The target is a DUF1344 domain-containing protein from Sinorhizobium, or possibly one domain of it. Its binding site spans strands and loops rich in histidine, aromatic residues and arginine.

Target sequence: MSTFVKSTVLAVFIGFGAGAASAATVSGTIEHVYPRHHTIMLNDHLFRMSTRAFDSARMRRGEAVRVTYHWRHGHRWATEIRSV

Starting binder, an antibody Fv: VH: EVQLQESGPSLVKPSQTLSLTCSVTGDSISQRAWSWIRKFPGNKLEYMGYILQSGSTYYHPSLKSRISITRDTSKNQYYLQLNSVTTEDTATYYCASNEGEVWGAGTTVTVSS VL: DIVLTQSPATLSVTPGDSVSLSCRASQSVEIFFHWYQQKSHESPRLLIKYASTRESGIPSRFSGSGSGTDFTLSINSVETEDFGMYFCQQFDSLPWTFGGGTKLEIK

The predicted pose of the binder on its target:
Amino acid sequence: MSTFVKSTVLAVFIGFGAGAASAATVSGTIEHVYPRHHTIMLNDHLFRMSTRAFDSARMRRGEAVRVTYHWRHGHRWATEIRSV
Amino acid sequence: EVQLQESGPSLVKPSQTLSLTCSVTGDSISQRAWSWIRKFPGNKLEYMGYILQSGSTYYHPSLKSRISITRDTSKNQYYLQLNSVTTEDTATYYCASNEGEVWGAGTTVTVSS
Amino acid sequence: DIVLTQSPATLSVTPGDSVSLSCRASQSVEIFFHWYQQKSHESPRLLIKYASTRESGIPSRFSGSGSGTDFTLSINSVETEDFGMYFCQQFDSLPWTFGGGTKLEIK
């Protein structure tokens, strides 16, 4: 029996304007959660999200996840996060 | 391990175009965002711009009229072009990953008559 | 543009001393902030990422603290290999900017 896996699908506002980068996807283990900044660290990089998305995802350190993101104003913005 | 190496001329005359190449090994350039940074005499660092995985770019506003960052994924290289240089563009130029984890060795470019 | 002001400009110390380097931002940059070391004739080396996270391979005598506008790099018991330049960087808002640097030199 595998360990408990929490499946979370993150619904994040996606501001797709002209010239928006195509989405990219990465997998890894959450290394740190920054609640005050609505941000996680995964694969040594930060991923930001909206306040609403951050609160609903209820992520924690050590969770294995798959994150879909795009670059916006110099930051990686998560548009989807799910447990793996 | 990812490694970056800058190449290009060490001397450029005023009004010419500065062209630099960053050669990347150990990773595909299409998998990350990549930056150009320069260090002026006197230890002032300036972030010049980046190219994203998608190929989209960002340029520092003060450089926007004369800078271009491009890439060739088949050669695993990305490039800096800076038009109409002046002596104020004399600096050491670095390529780096966007998050600053990996830097090239730097290449010093002097703009002089 | 966000201005980062590093102080002091120069720190003269003896190996074994503990020191703190300051970087102040003209507006909040939250935790979107790095510290770099640059020794003579070398490229910058990432020391502390996201204000307080030590980069892999960096000795534990280096630590970072702060968020928002006030950031500190601490070096506990300076070693001879630590002398050189230290730069802070913000990446909260474009254009991303660097501080003017602090030179750590032998007394």

Binder residues are labelled heavy or light and numbered sequentially along each chain. All structures and outcomes here are computed, not measured. Each candidate is made from, and compared with, the baseline, the best design so far.

## Candidate 1

Light Glu30 hydrogen-bonds to target His37, and light Leu94 rests against target His73. Could light Glu30Asp with Leu94Ser boost binding?

Result: No, predicted binding falls sharply, and the baseline stays. No reliable pose emerges. Shortening both side chains may loosen two contacts at once.

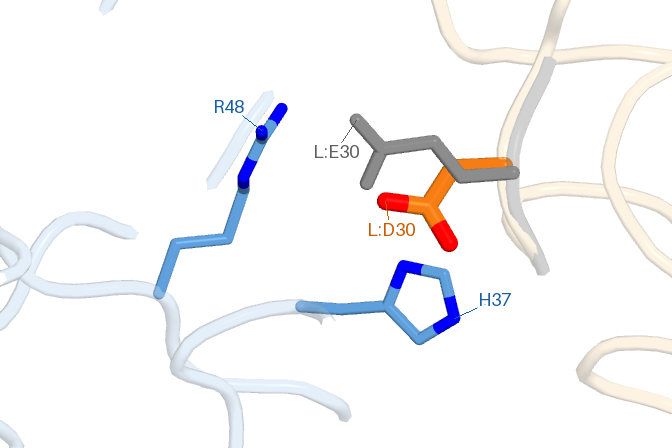
Light Glu30Asp is overlaid on the earlier pose near target His37 and Arg48, with the old side chain gray, the new orange and target residues blue. Throughout, dashed lines are the polar contacts of just the one model drawn; a bond that most other predictions lack is treated as absent in the text.

## Candidate 2

Heavy Glu99 touches target His45 and salt-bridges to Arg76. Light Tyr50 covers target Met41, Asp44, His45 and Leu46, hydrogen-bonding to the Asp44 backbone. What would you expect from heavy Glu99Ser with light Tyr50Phe?

Result: Much weaker predicted binding, so neither is kept. The pose is uncertain, but losing the carboxylate, the hydroxyl or both plausibly removes polar anchors.

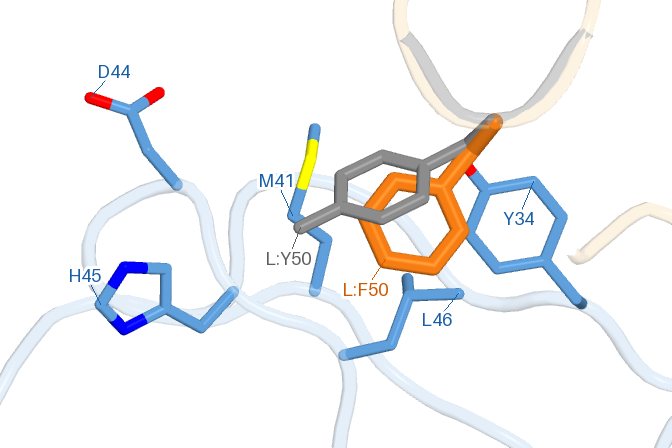
Light Tyr50Phe is overlaid on the earlier pose near target Met41, Asp44, His45 and Leu46.

## Candidate 3

Light Ile31 in CDR-L1 touches target Tyr34 and His37, while light Asp92 in CDR-L3 bonds through its backbone to target His75. Do light Ile31Pro and Asp92His weaken binding?

Result: No, they are predicted to strengthen it, and both enter the baseline. Proline lies against target Tyr34 and Leu46. Histidine keeps the backbone bond and adds hydrogen bonds to target His37 and Arg48. Heavy Tyr50 and light Ser28 also engage, while heavy Ala33, Gln53 and Glu99 lose contacts. The richer network may explain the pair's gain.

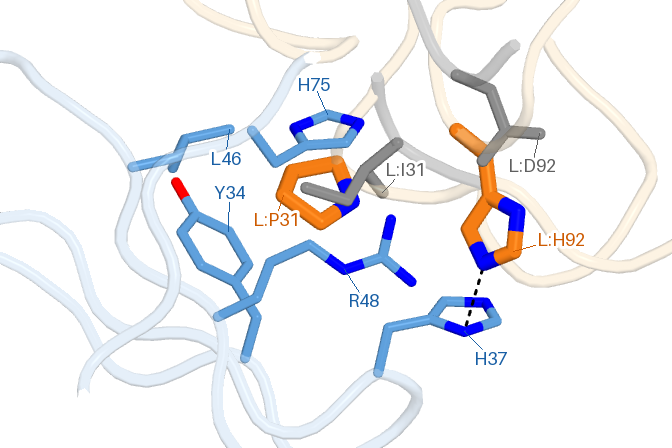
Light Asp92His and Ile31Pro appear with target Tyr34, His37, Leu46, Arg48 and His75.

## Candidate 4

Light Pro31 meets target Tyr34 and Leu46, and light Leu94 meets target His73. Is there any benefit from light Pro31Gln with Leu94Met?

Result: None. The pair is a large predicted liability and is dropped. No dependable pose shows why, though flexible, polar glutamine may suit this nonpolar patch poorly.

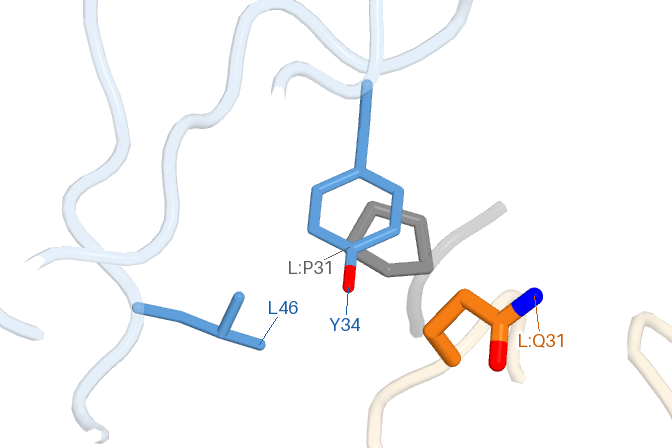
Light Pro31Gln appears with target Tyr34 and Leu46.

## Candidate 5

Heavy Leu52 in CDR-H2 leans on target Trp71. Does heavy Leu52Glu make the association less stable?

Result: No, predicted stability is about the same, and the baseline stays. Glutamate only grazes target Trp71 and Gly74, but heavy Gln53 now meets that tryptophan, perhaps compensating.

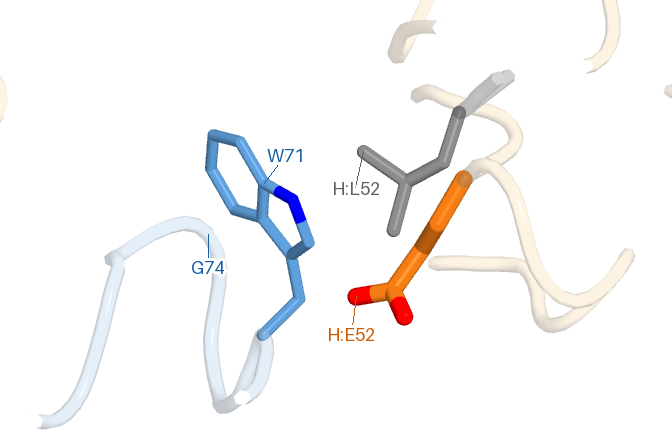
Heavy Leu52Glu appears with target Trp71 and Gly74.

## Candidate 6

Heavy Ala33 in CDR-H1 has no lasting target contact in this baseline. Could heavy Ala33Met boost binding?

Result: Yes, predicted binding improves, and the substitution is kept. Methionine reaches target Trp71, probably because its longer nonpolar side chain spans a gap that alanine leaves beside the ring.

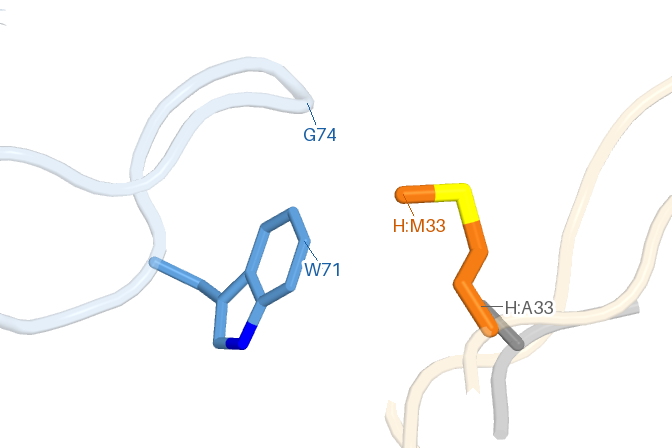
Heavy Ala33Met appears with target Trp71 and Gly74.

## Candidate 7

Heavy Leu52 touches target Trp71, while light Glu30 only brushes target Tyr34, Arg36 and His37. What would you expect from heavy Leu52Glu with light Glu30Asp?

Result: Essentially no predicted change, so neither is kept. Aspartate forms a salt bridge with target Arg36, while the new glutamate finds no steady partner. Gain and loss may cancel, or both may be small.

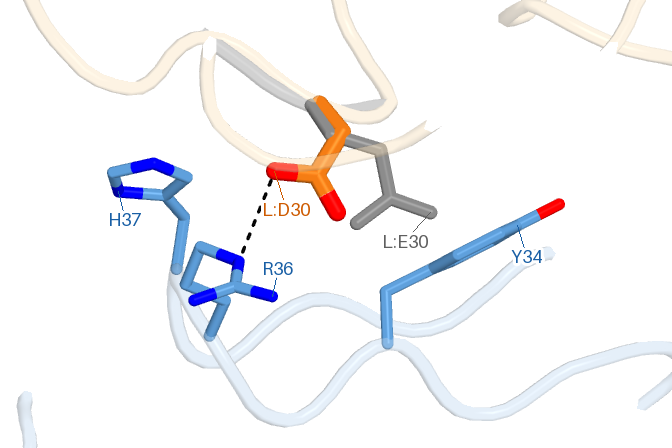
Light Glu30Asp appears with target Tyr34, Arg36 and His37.

## Candidate 8

Light Phe91 touches target Leu46 and His75, with a backbone hydrogen bond to the latter. Light Leu94 touches target His73. Do light Phe91Asp and Leu94Asp weaken binding?

Result: Yes, severely in the prediction, and both are dropped. No convincing pose forms. Carboxylates are costly to shield from water and probably replace these nonpolar contacts poorly.

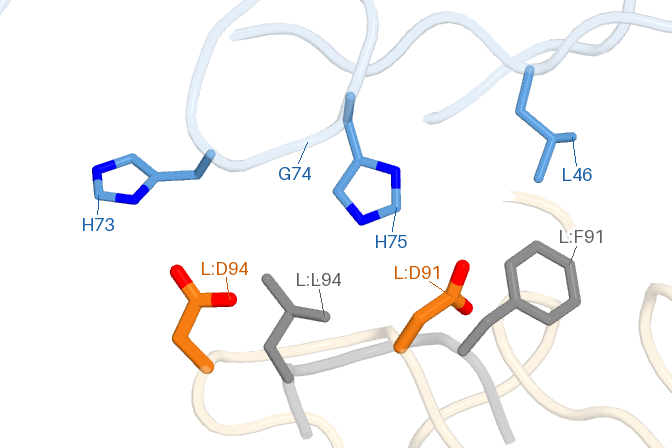
Light Phe91Asp and Leu94Asp appear with target Leu46, His73, Gly74 and His75.

## Candidate 9

Light Pro31 rests on target Tyr34 and Leu46, and light His92 hydrogen-bonds to target His37, Arg48 and His75. Is anything gained from light Pro31Leu with His92Trp?

Result: No, the pair is a predicted liability and is set aside. The pose shifts, with leucine touching target Tyr34 and His37. Tryptophan lies against target Arg48 and His75 but bonds only to His75, and light Ser28 releases target His37. These lost hydrogen bonds may outweigh new ones from heavy Glu101 and light Glu30.

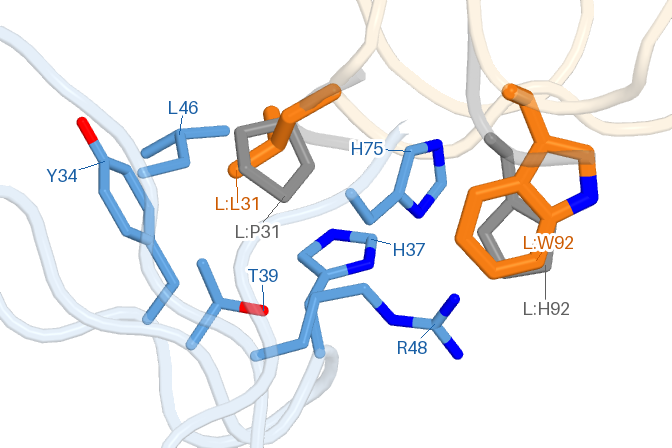
Light His92Trp and Pro31Leu appear with target Tyr34, His37, Leu46, Arg48 and His75.

## Candidate 10

Light Leu94 sits against target His73. Does light Leu94Asp alone make the association less stable?

Result: Yes, predicted stability falls, and leucine stays. Aspartate hydrogen-bonds to target His73, apparently a poor trade for packing. Light Tyr50 also loses its bond to target Asp44, and light Phe91 its contact with target Leu46. Candidate 8's larger loss suggests that light Phe91Asp adds harm of its own.

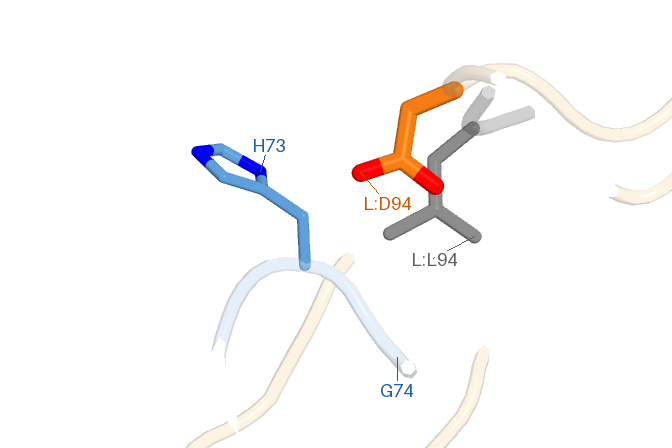
Light Leu94Asp appears with target His73 and Gly74.

## Candidate 11

Light Ser28 hydrogen-bonds to target His37, and light Phe32 nestles among target His37, Thr39, Leu46, Arg48 and His75. Could light Ser28Leu with Phe32Leu boost binding?

Result: No, predicted binding drops steeply, and the baseline stays. Although no trustworthy pose emerges, leucine offers neither serine's hydroxyl nor phenylalanine's flat face, and either loss could matter.

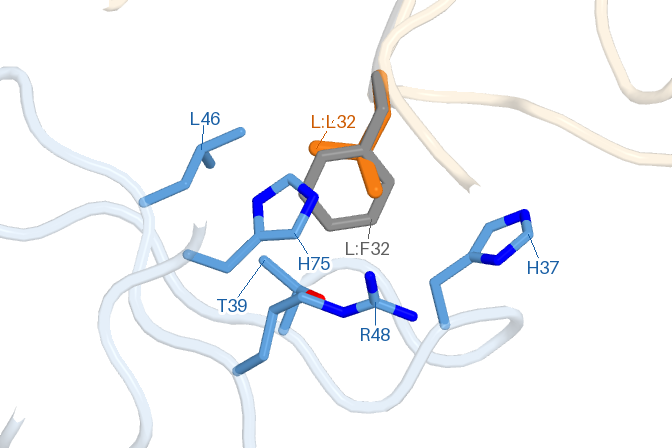
Light Phe32Leu appears with target His37, Thr39, Leu46, Arg48 and His75.

## Candidate 12

Light Trp96 in CDR-L3 lies against target Gly74. What would you expect light Trp96Tyr to do to binding?

Result: It is predicted to weaken it, so tryptophan stays. Tyrosine exchanges the packing for a hydrogen bond to the target Gly74 backbone. Glycine leaves its backbone exposed, and the broader ring probably covers it better.

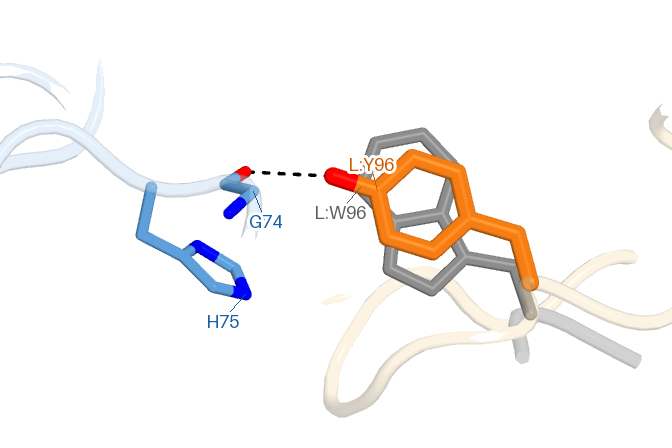
Light Trp96Tyr appears with target Gly74 and His75.

## Candidate 13

Heavy Tyr50 touches target Gly74 and hydrogen-bonds to its backbone. Light Phe32 fills the patch around target Leu46 and Arg48. Do heavy Tyr50Gln and light Phe32Val weaken binding?

Result: Yes, the predicted loss is large, and neither is kept. The pose is unresolved. As in candidate 11, removing the light Phe32 ring is a plausible cause, but a second substitution clouds the blame.

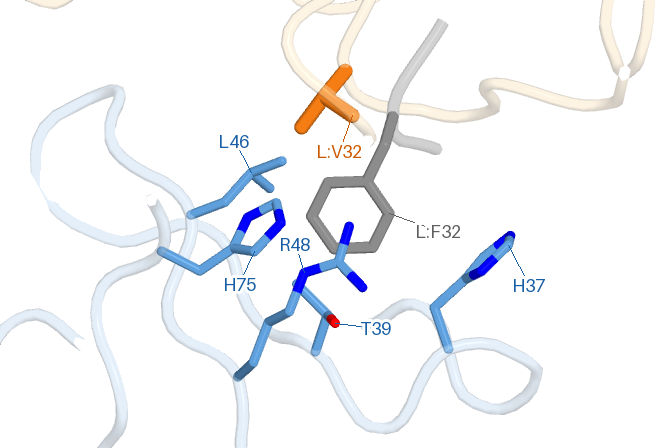
Light Phe32Val appears with target His37, Thr39, Leu46, Arg48 and His75.

## Candidate 14

Light Pro31 contacts target Tyr34 and Leu46, while light His92 links target His37, Arg48 and His75. Is there any benefit from light Pro31Leu with His92Asp?

Result: None. This is a large predicted liability, with no reliable pose, and is dropped. Only light position 92 differs from candidate 9, so aspartate fares worse than tryptophan here, perhaps for lack of a ring. The starting design accommodates that aspartate, so context seems to matter.

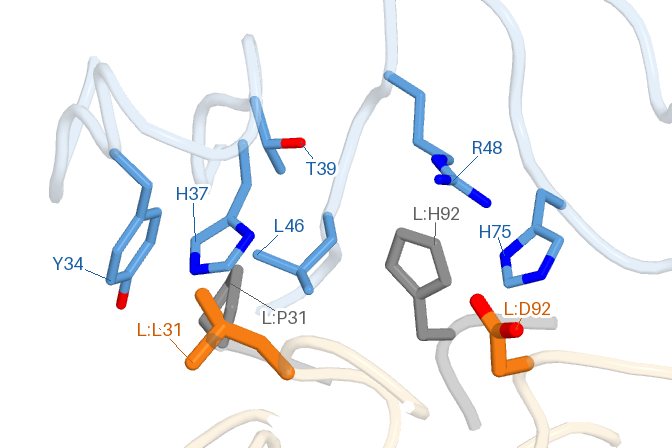
Light His92Asp and Pro31Leu appear with target Tyr34, His37, Leu46, Arg48 and His75.

## Candidate 15

Heavy Arg32 in CDR-H1 has no steady target partner, and light Glu30 skims target Tyr34, Arg36 and His37. Do heavy Arg32Glu and light Glu30Asp make the association less stable?

Result: No, it is predicted to become more stable, and both enter the baseline. Glutamate salt-bridges to target Arg76, hydrogen-bonds to Tyr69 and touches Trp71. Aspartate pairs with target Arg36, while light Phe91 leaves target Leu46. Since candidate 7 contains the same aspartate without gain, the charge reversal may matter more, though it is never tested alone.

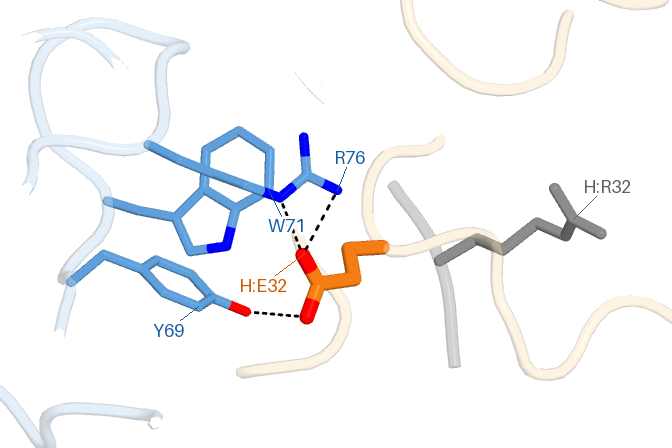
Heavy Arg32Glu appears with target Tyr69, Trp71 and Arg76.

## Candidate 16

Heavy Leu52 rests on target Trp71, and light Leu94 on target His73. Could heavy Leu52Glu with light Leu94Asp boost binding?

Result: No, predicted binding declines, and both leucines stay. Glutamate touches target Trp71 and Arg72 and bonds to the His73 and Gly74 backbone, but aspartate scarcely reaches target His73. Heavy Glu32 and light His92 also lose some hydrogen bonding. Candidates 5 and 10 point to the aspartate as the likelier cause.

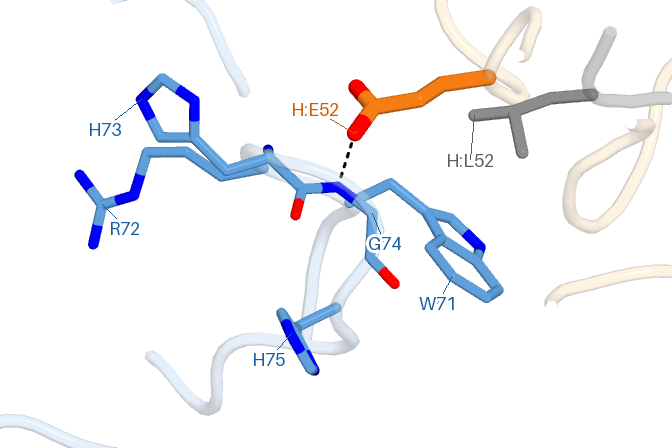
Heavy Leu52Glu appears with target Trp71, Arg72, His73, Gly74 and His75.

## Candidate 17

Heavy Ile29 makes no lasting target contact, while light Phe91 holds target His75 by packing and a backbone hydrogen bond. What would you expect from heavy Ile29Asp with light Phe91Trp?

Result: Weaker predicted binding, so neither is kept. Aspartate stays unengaged, while tryptophan retains target His75 and adds Leu46. Despite gains that include a salt bridge from heavy Glu99 to target Arg76, light His92 loses its side-chain bond to target Arg48, and light Glu55 nears the like-charged target Asp44. Those costs may dominate.

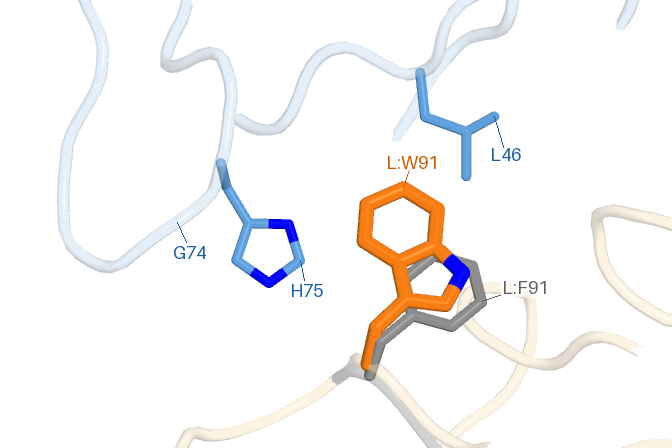
Light Phe91Trp appears with target Leu46, Gly74 and His75.

## The design and its lessons

Candidate 15 is the overall best, predicted to bind far better than the start. It carries heavy Arg32Glu and Ala33Met with light Glu30Asp, Ile31Pro and Asp92His.

Final binder: VH: EVQLQESGPSLVKPSQTLSLTCSVTGDSISQEMWSWIRKFPGNKLEYMGYILQSGSTYYHPSLKSRISITRDTSKNQYYLQLNSVTTEDTATYYCASNEGEVWGAGTTVTVSS VL: DIVLTQSPATLSVTPGDSVSLSCRASQSVDPFFHWYQQKSHESPRLLIKYASTRESGIPSRFSGSGSGTDFTLSINSVETEDFGMYFCQQFHSLPWTFGGGTKLEIK

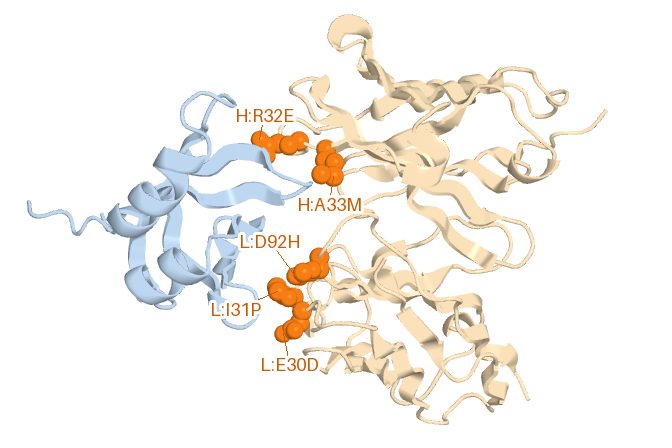
The final complex shows the target in pale blue, the binder in pale orange and side chains changed from the start as orange spheres.

The predictions favor a light-chain core of rings: Pro31 against target Tyr34 and Leu46, Phe32 and Phe91 around target His75, Tyr50 over target Met41, and Trp96 on target Gly74. Light position 92 suits histidine, whose polar ring bonds to target His37 and Arg48, and light position 94 suits nonpolar leucine. Light Ser28 and heavy Tyr50 supply further hydrogen bonds.

They also favor a long nonpolar side chain at heavy position 33, reaching target Trp71. The best design places acids at heavy 32 and light 30, facing target Arg76 and Arg36 respectively, while heavy 52 tolerates leucine or glutamate.

The predictions argue against acids at light 91 and 94, against stripping aromatic rings from the core, and against giving up packing at light 94 or 96 merely to gain a hydrogen bond.